The surface covered by the nanobody on this PqqD family protein, from the Bacillus cereus group, took in a short strand, stretches of two helices and nearby loops. It offered a mixture of hydrophobic, polar and charged side chains. All structures and binding outcomes described here came from computation, not experiment.

Target sequence: MIEKYQIASHLIMRENDAALFDSSTFQIMKFNPTGFNLLLYLQKKECSFDEYREFANAQGISEEDFSSFFKKCLNQGIILLSKE

Starting nanobody: QVQLVESGGGPVEAGGSLRLSCAASGRTSSIWYMAWFRQAPGKEREFLSVLEWEGGTTSIADSVKGRFTMSRDPAKITVYLQMNGLKPEDTAVYYCAAIYFGFGVTRVRVEDIDDWGQGTQVTVSS

Predicted complex (target, then binder):
Amino acid sequence: MIEKYQIASHLIMRENDAALFDSSTFQIMKFNPTGFNLLLYLQKKECSFDEYREFANAQGISEEDFSSFFKKCLNQGIILLSKE
Amino acid sequence: QVQLVESGGGPVEAGGSLRLSCAASGRTSSIWYMAWFRQAPGKEREFLSVLEWEGGTTSIADSVKGRFTMSRDPAKITVYLQMNGLKPEDTAVYYCAAIYFGFGVTRVRVEDIDDWGQGTQVTVSS
Repeated sequence: MIEKYQIASHLIMRENDAALFDSSTFQIMKFNPTGFNLLLYLQKKECSFDEYREFANAQGISEEDFSSFFKKCLNQGIILLSKE
Repeated sequence: QVQLVESGGGPVEAGGSLRLSCAASGRTSSIWYMAWFRQAPGKEREFLSVLEWEGGTTSIADSVKGRFTMSRDPAKITVYLQMNGLKPEDTAVYYCAAIYFGFGVTRVRVEDIDDWGQGTQVTVSS
């Protein structure tokens, strides 16, 4: 079984200012354009780690930069392992 | 979002030292990295250093490695740039920068910056 990842369901994407709105706390989290594009991809499609890494690499993002981004998003609860 | 205020610039003689400070205020929980850049007249902004806020890990540009050191005071949401062995070539406006989202921990591009400070002038006389 391949594990897949998704954006936390209570976070709402705001494309006009590259932000996530936390619908549970009403807080806004801003991102730089590169990070927001990675989140937009994951918003449209749940991905395995390998699929997501391949997308990032195709955008010119190094393995090191992607790993740092992914780790931080997991630690902050922005990206979660998908549940049934 | 956040407000960034640099201080500690000024005139200094070649071979001297300065410590720059940058205090962050406002919605500082959004900060994942803080960085120092500089801009000499007629030049593009040059990356100097970046600090990962959560872990305190720093990275510094090769051009200033061994002379410049970045550090932080997490109690005040403040970062510092210690500059030793200053040269006339270091004359520039020095900018503090904030990145809300971690990307590229070893090298930061200008387009990755979410908020800039107003800058502080460093002038190194020969």

Residues were numbered sequentially along each chain, not by an antibody scheme, and all mutations were in the binder. The starting design, which served as the initial running best, had no reliably predicted binding position.

G104K, in CDR3, was disfavored by the calculation. It added a long, positively charged side chain where there had been none, but neither version docked convincingly, so no contact explained the difference.

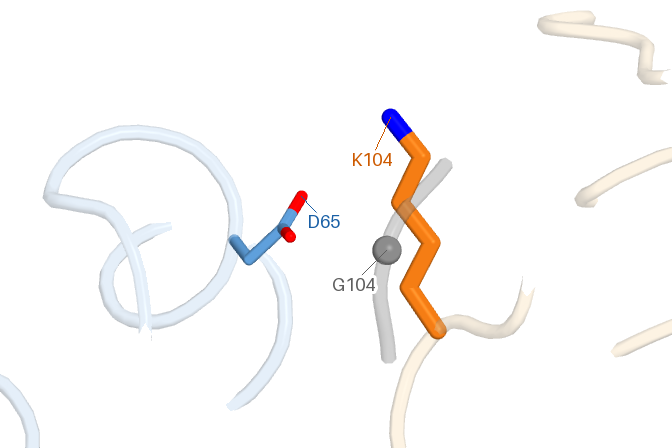
G104K near target Asp65, with the old side chain gray, the new one orange and target residues blue. These views use one predicted model apiece and draw its polar contacts as dashes; the text goes by what most predictions agree on, which may be fewer bonds.

With E54S in CDR2 and Y100S and F103E in CDR3, the modelled interaction got weaker. Two aromatic rings gave way to polar groups, and the placement stayed uncertain.

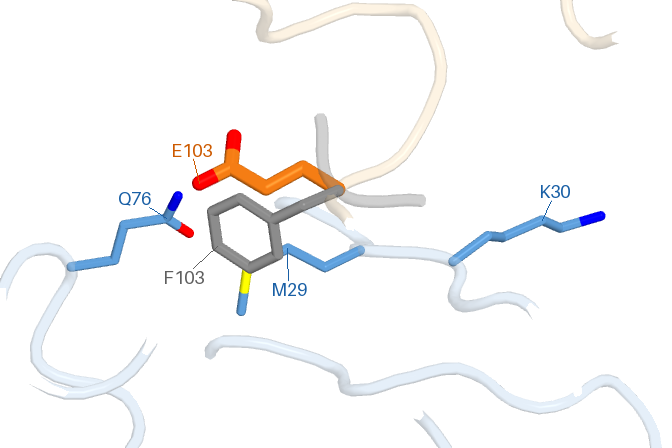
F103E with target Met29, Lys30 and Gln76, the old binder overlaid on the new pose.

R27I in CDR1, combined with Y100K and G102V, underperformed in silico. This variant also lacked a dependable pose from which to read a cause.

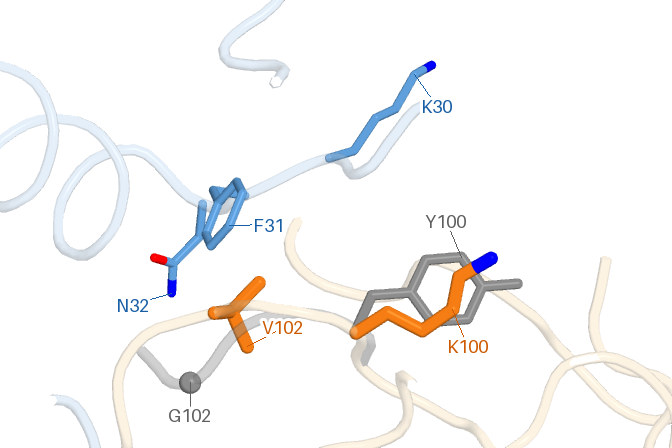
G102V and Y100K with target Lys30, Phe31 and Asn32, the old binder overlaid on the new pose.

The calculation disfavored G102N on its own. Replacing glycine can restrict a loop's shape, but without a settled complex that explanation was speculative.

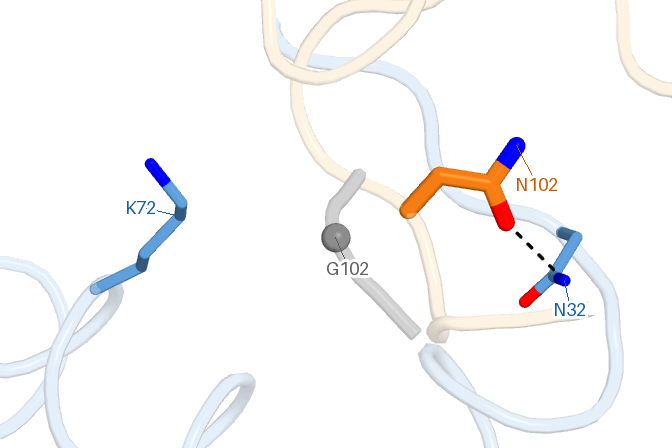
G102N with target Asn32 and Lys72.

F101V, V105F and D112L together weakened the modelled interaction. Making CDR3 more hydrophobic in this way produced no well-defined interface.

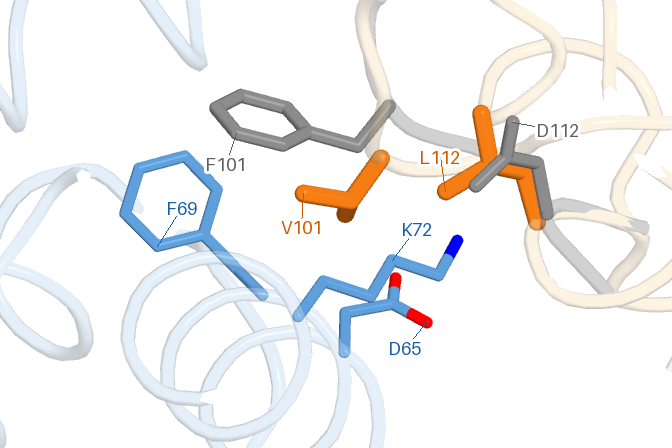
F101V and D112L with target Asp65, Phe69 and Lys72, the old binder overlaid on the new pose.

A variant carrying E52Q, F101I and F103R underperformed in silico. It shifted the loops toward positive charge and still found no credible position.

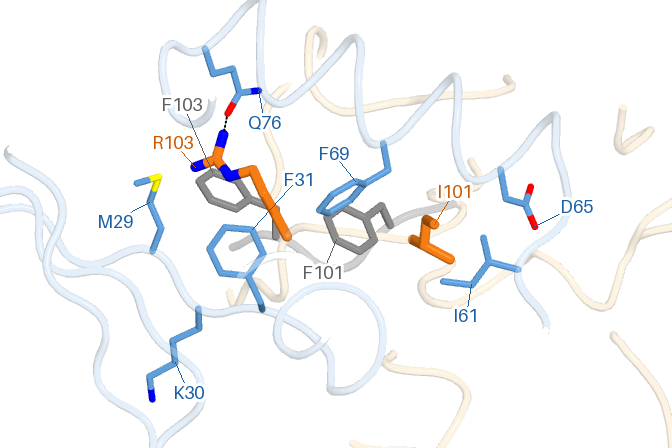
F101I and F103R with target Met29, Lys30, Phe31, Asp65 and Phe69, the old binder overlaid on the new pose.

Y100I, F103Y and D112N were disfavored by the calculation. Position 103 kept a large ring, and docking remained unresolved, so the starting design was still the running best.

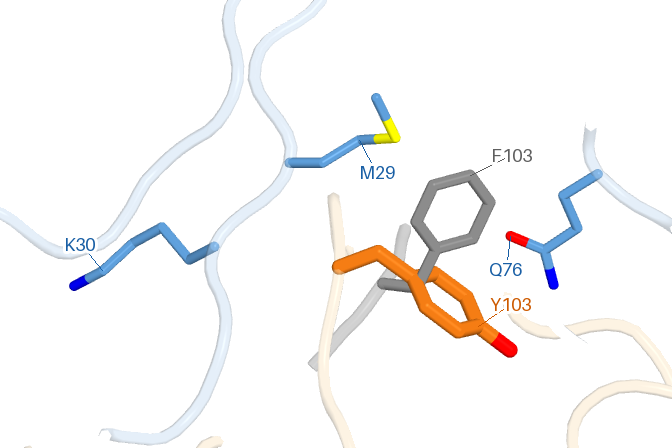
F103Y with target Met29, Lys30 and Gln76, the old binder overlaid on the new pose.

With E54D, Y100Q and F103I, the modelled interaction got far stronger, and this variant became the running best. A well-defined pose appeared. Binder Ile103 rested against target Thr34, Leu38, Asp65 and Phe69, and its backbone hydrogen-bonded to target Asn32. Binder Asp54 only grazed target Lys72, as binder Gln100 did target Lys30. A branched aliphatic side chain plausibly fitted between the helices better than a ring or a charged group, although no variant isolated F103I from its companions.

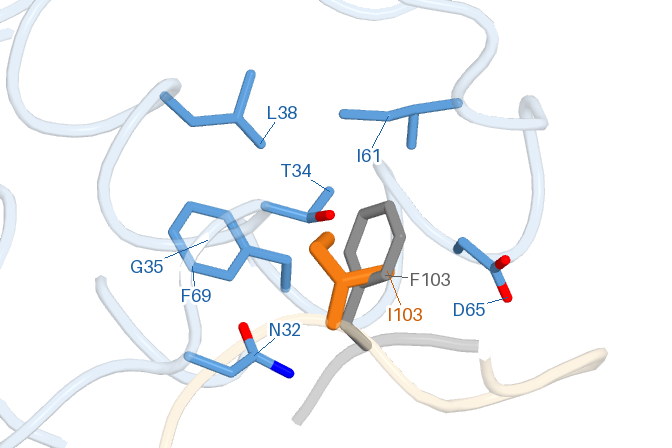
F103I among target Asn32, Thr34, Leu38, Asp65 and Phe69.

F101V, T106P and E111W underperformed by a wide margin in silico, and the defined pose vanished. Binder Phe101 had lain along target Met29, Lys30 and Phe31, pairing backbone to backbone with Asn32. Binder Thr106 had hydrogen-bonded to target Asp65 through both backbone and side chain, whereas binder Glu111 had merely brushed target Pro33. Proline has neither a backbone NH nor a hydroxyl, making T106P a likely contributor, though the smaller valine or bulky tryptophan could also have mattered.

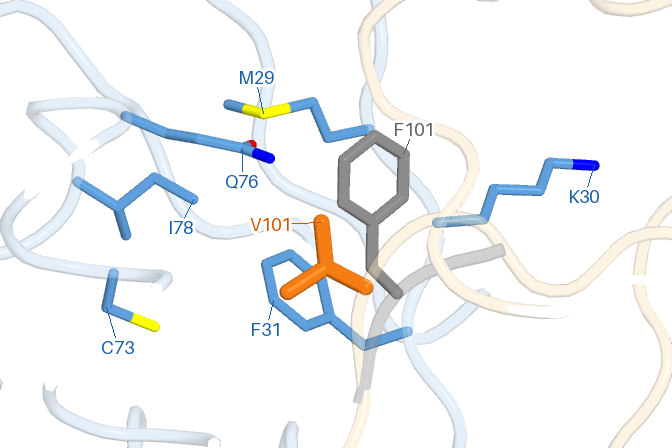
F101V with target Met29, Lys30, Phe31 and Ile78.

The calculation favored R27Y, D54N and R109P, and all were carried into the new running best. Position 27 made no lasting target contact before or after, and Asn54 skimmed target Lys72 much as aspartate had. Pro109 gave up the arginine's hydrogen bond to target Thr34. Elsewhere, binder Phe101 gained a backbone hydrogen bond with target Lys30 and binder Asp112 came to lie against Thr34, while binder Tyr33 lost its packing on Lys72. Proline may have helped shape CDR3, but the contacts did not reveal which mutation was responsible.

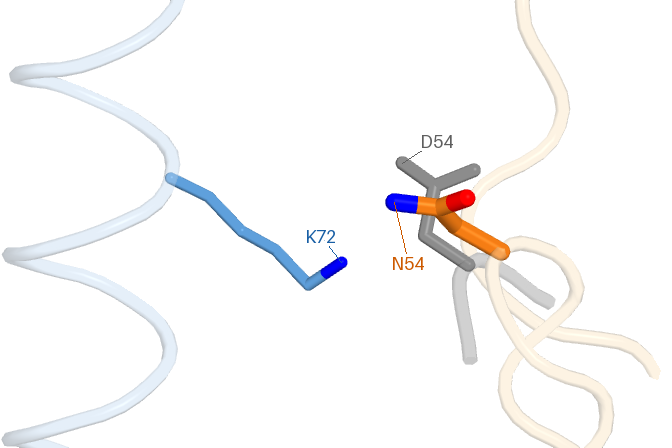
D54N beside target Lys72.

The modelled interaction got weaker with T28Y, T106D and D112Q. Position 28 stayed off the interface. Binder Asp106 lost the threonine's hydrogen bonds and set a negative charge beside target Asp65, probably causing repulsion. Binder Val105 also lost its backbone bond to Asp65. Binder Gln112 still hydrogen-bonded to target Thr34 but dropped the backbone bond to Asn32. New packing of binder Phe101 on target Ile78 evidently did not compensate.

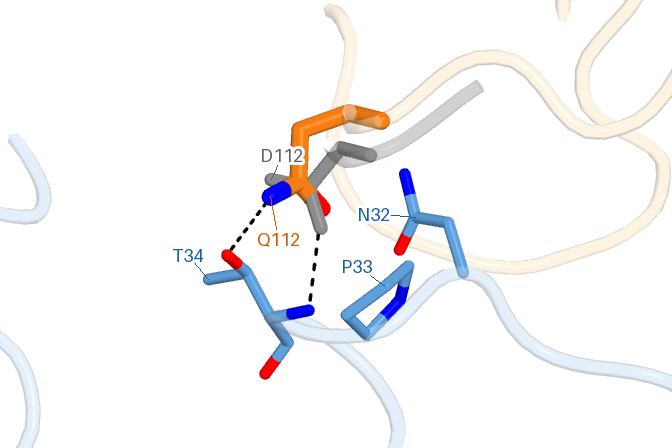
D112Q with target Asn32, Pro33 and Thr34.

F101V, I103L and V105R were disfavored by the calculation, although the complex stayed well defined. Binder Val101 preserved the backbone pairing and the contact with target Phe31 but no longer packed against Met29 or Lys30. Binder Leu103 kept the isoleucine's contacts and added target Ile61. Binder Arg105 formed a salt bridge with target Glu64 and reached Asp65 and Ser68, yet lost the backbone bond to Asp65. That loss, or the reduced coverage of the strand, may have outweighed the gains. Valine at 101 was at least compatible with a pose.

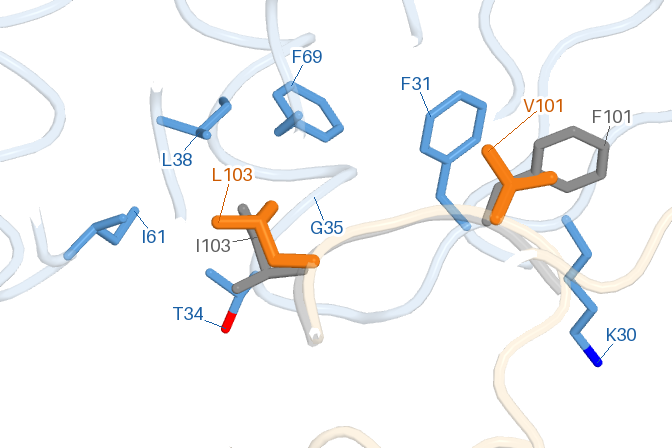
I103L and F101V with target Lys30, Phe31, Thr34, Leu38, Ile61 and Phe69.

F101Q, T106V and D114E made the modelled interaction much weaker, leaving no reliable pose. Glutamine replaced the ring that had covered the target strand. Valine resembles threonine in shape but lacks the hydroxyl that had bonded to target Asp65. Binder Asp114 had been only lightly in contact with target Lys30, Phe31 and Asn32, so the other mutations seemed likelier causes.

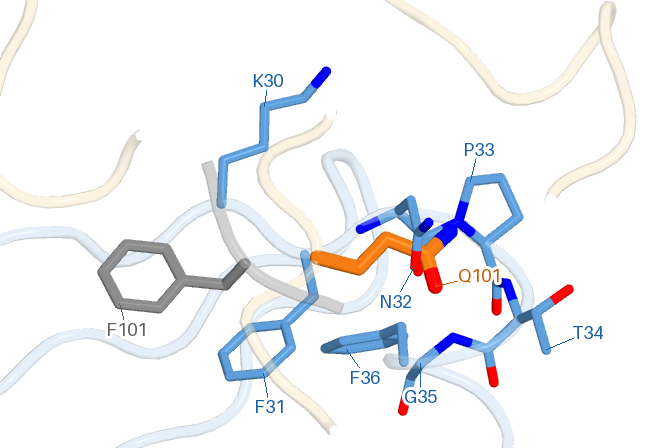
F101Q with target Lys30, Phe31 and Asn32, the variant overlaid on the earlier pose.

V105K outperformed the running best in silico and replaced it. Valine had packed against target Glu64, and lysine extended this to Asp65 and Ser68 while retaining the backbone hydrogen bond to Asp65. As a lone mutation, it could be credited with the gain. Its length and positive charge probably suited this acidic patch, although no salt bridge was seen. The arginine variant had reached the same residues, but without the backbone bond and alongside other mutations.

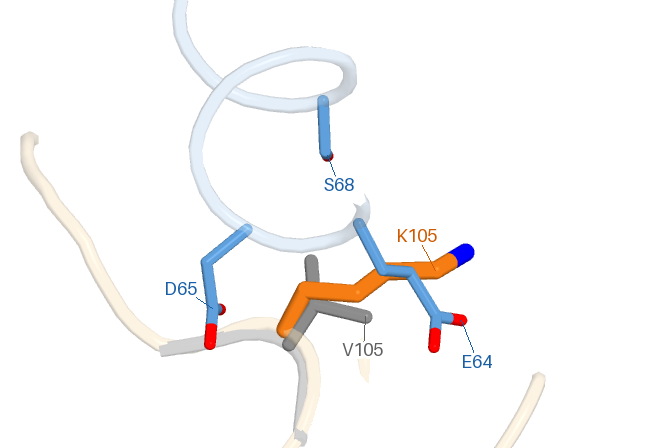
V105K with target Glu64, Asp65 and Ser68.

The calculation strongly disfavored F101M, I103D and E111S, and the binder lost its defined placement. Aspartate at 103 would have put a charge against target Leu38 and Phe69, close to the acidic Asp65, a plausible source of the penalty. Methionine also removed the ring that lay on target Met29, Lys30, Phe31 and Ile78, while binder Glu111 had been peripheral.

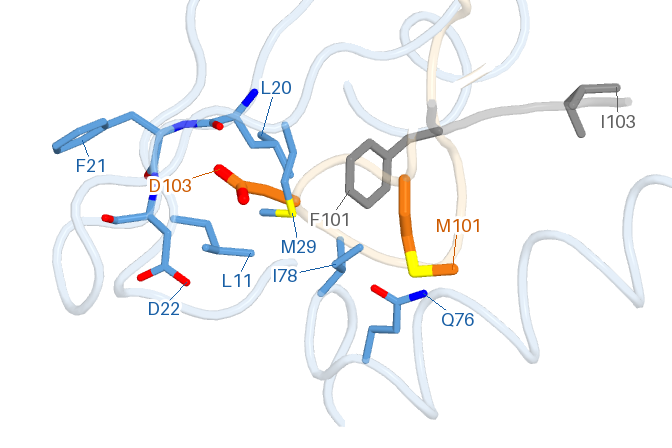
I103D and F101M with target Leu20, Phe21, Met29 and Ile78, the variant overlaid on the earlier pose.

S30N, W32M and K105P greatly underperformed in silico, with no trustworthy pose remaining. In CDR1, Ser30 had scarcely reached target Gln76, but Trp32 had covered target Phe69, Lys72 and Gln76. Methionine offered less surface, and proline at 105 could not donate the backbone hydrogen bond to target Asp65. Either loss could have disrupted the complex.

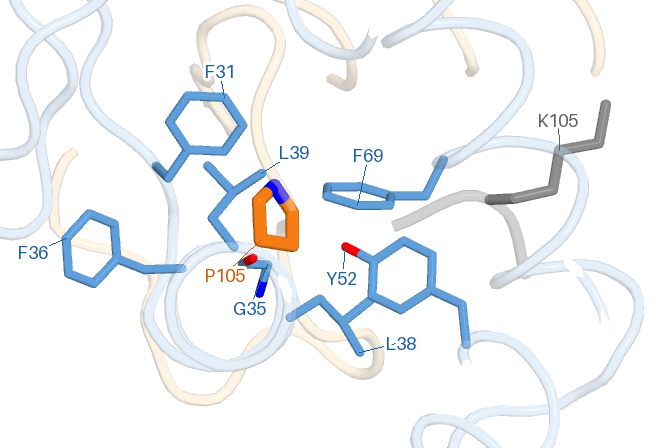
K105P with target Phe31, Leu38 and Phe69, the variant overlaid on the earlier pose.

The best design overall carried R27Y, E54N, Y100Q, F103I, V105K and R109P, and its predicted interaction was far stronger than that of the start.

Final nanobody: QVQLVESGGGPVEAGGSLRLSCAASGYTSSIWYMAWFRQAPGKEREFLSVLEWNGGTTSIADSVKGRFTMSRDPAKITVYLQMNGLKPEDTAVYYCAAIQFGIGKTRVPVEDIDDWGQGTQVTVSS

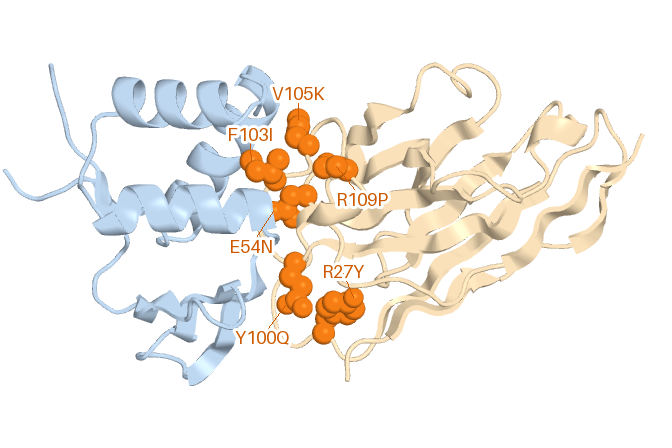
The final complex, with the target pale blue, the binder pale orange and side chains differing from the start as orange spheres.

The predictions favored an interface carried mainly by CDR3. At 101, they favored phenylalanine covering target Met29, Phe31 and Ile78, with backbone pairing to Lys30 and Asn32. At 103, they favored an aliphatic side chain, isoleucine in the best design, against target Leu38 and Phe69. The patch around target Glu64 and Asp65 suited lysine at 105 and threonine at 106, both donating backbone hydrogen bonds, while binder Asp112 bonded to target Thr34. Outside CDR3, binder Trp32 covered target Phe69, binder Tyr33 hydrogen-bonded to target Ser68, and binder Glu52 formed a salt bridge with target Lys72.

The changes to avoid, inferred from combined mutations, were charge at 103, proline at 105 or 106, an acid or a missing hydroxyl at 106, and loss of the rings at 32 and 101.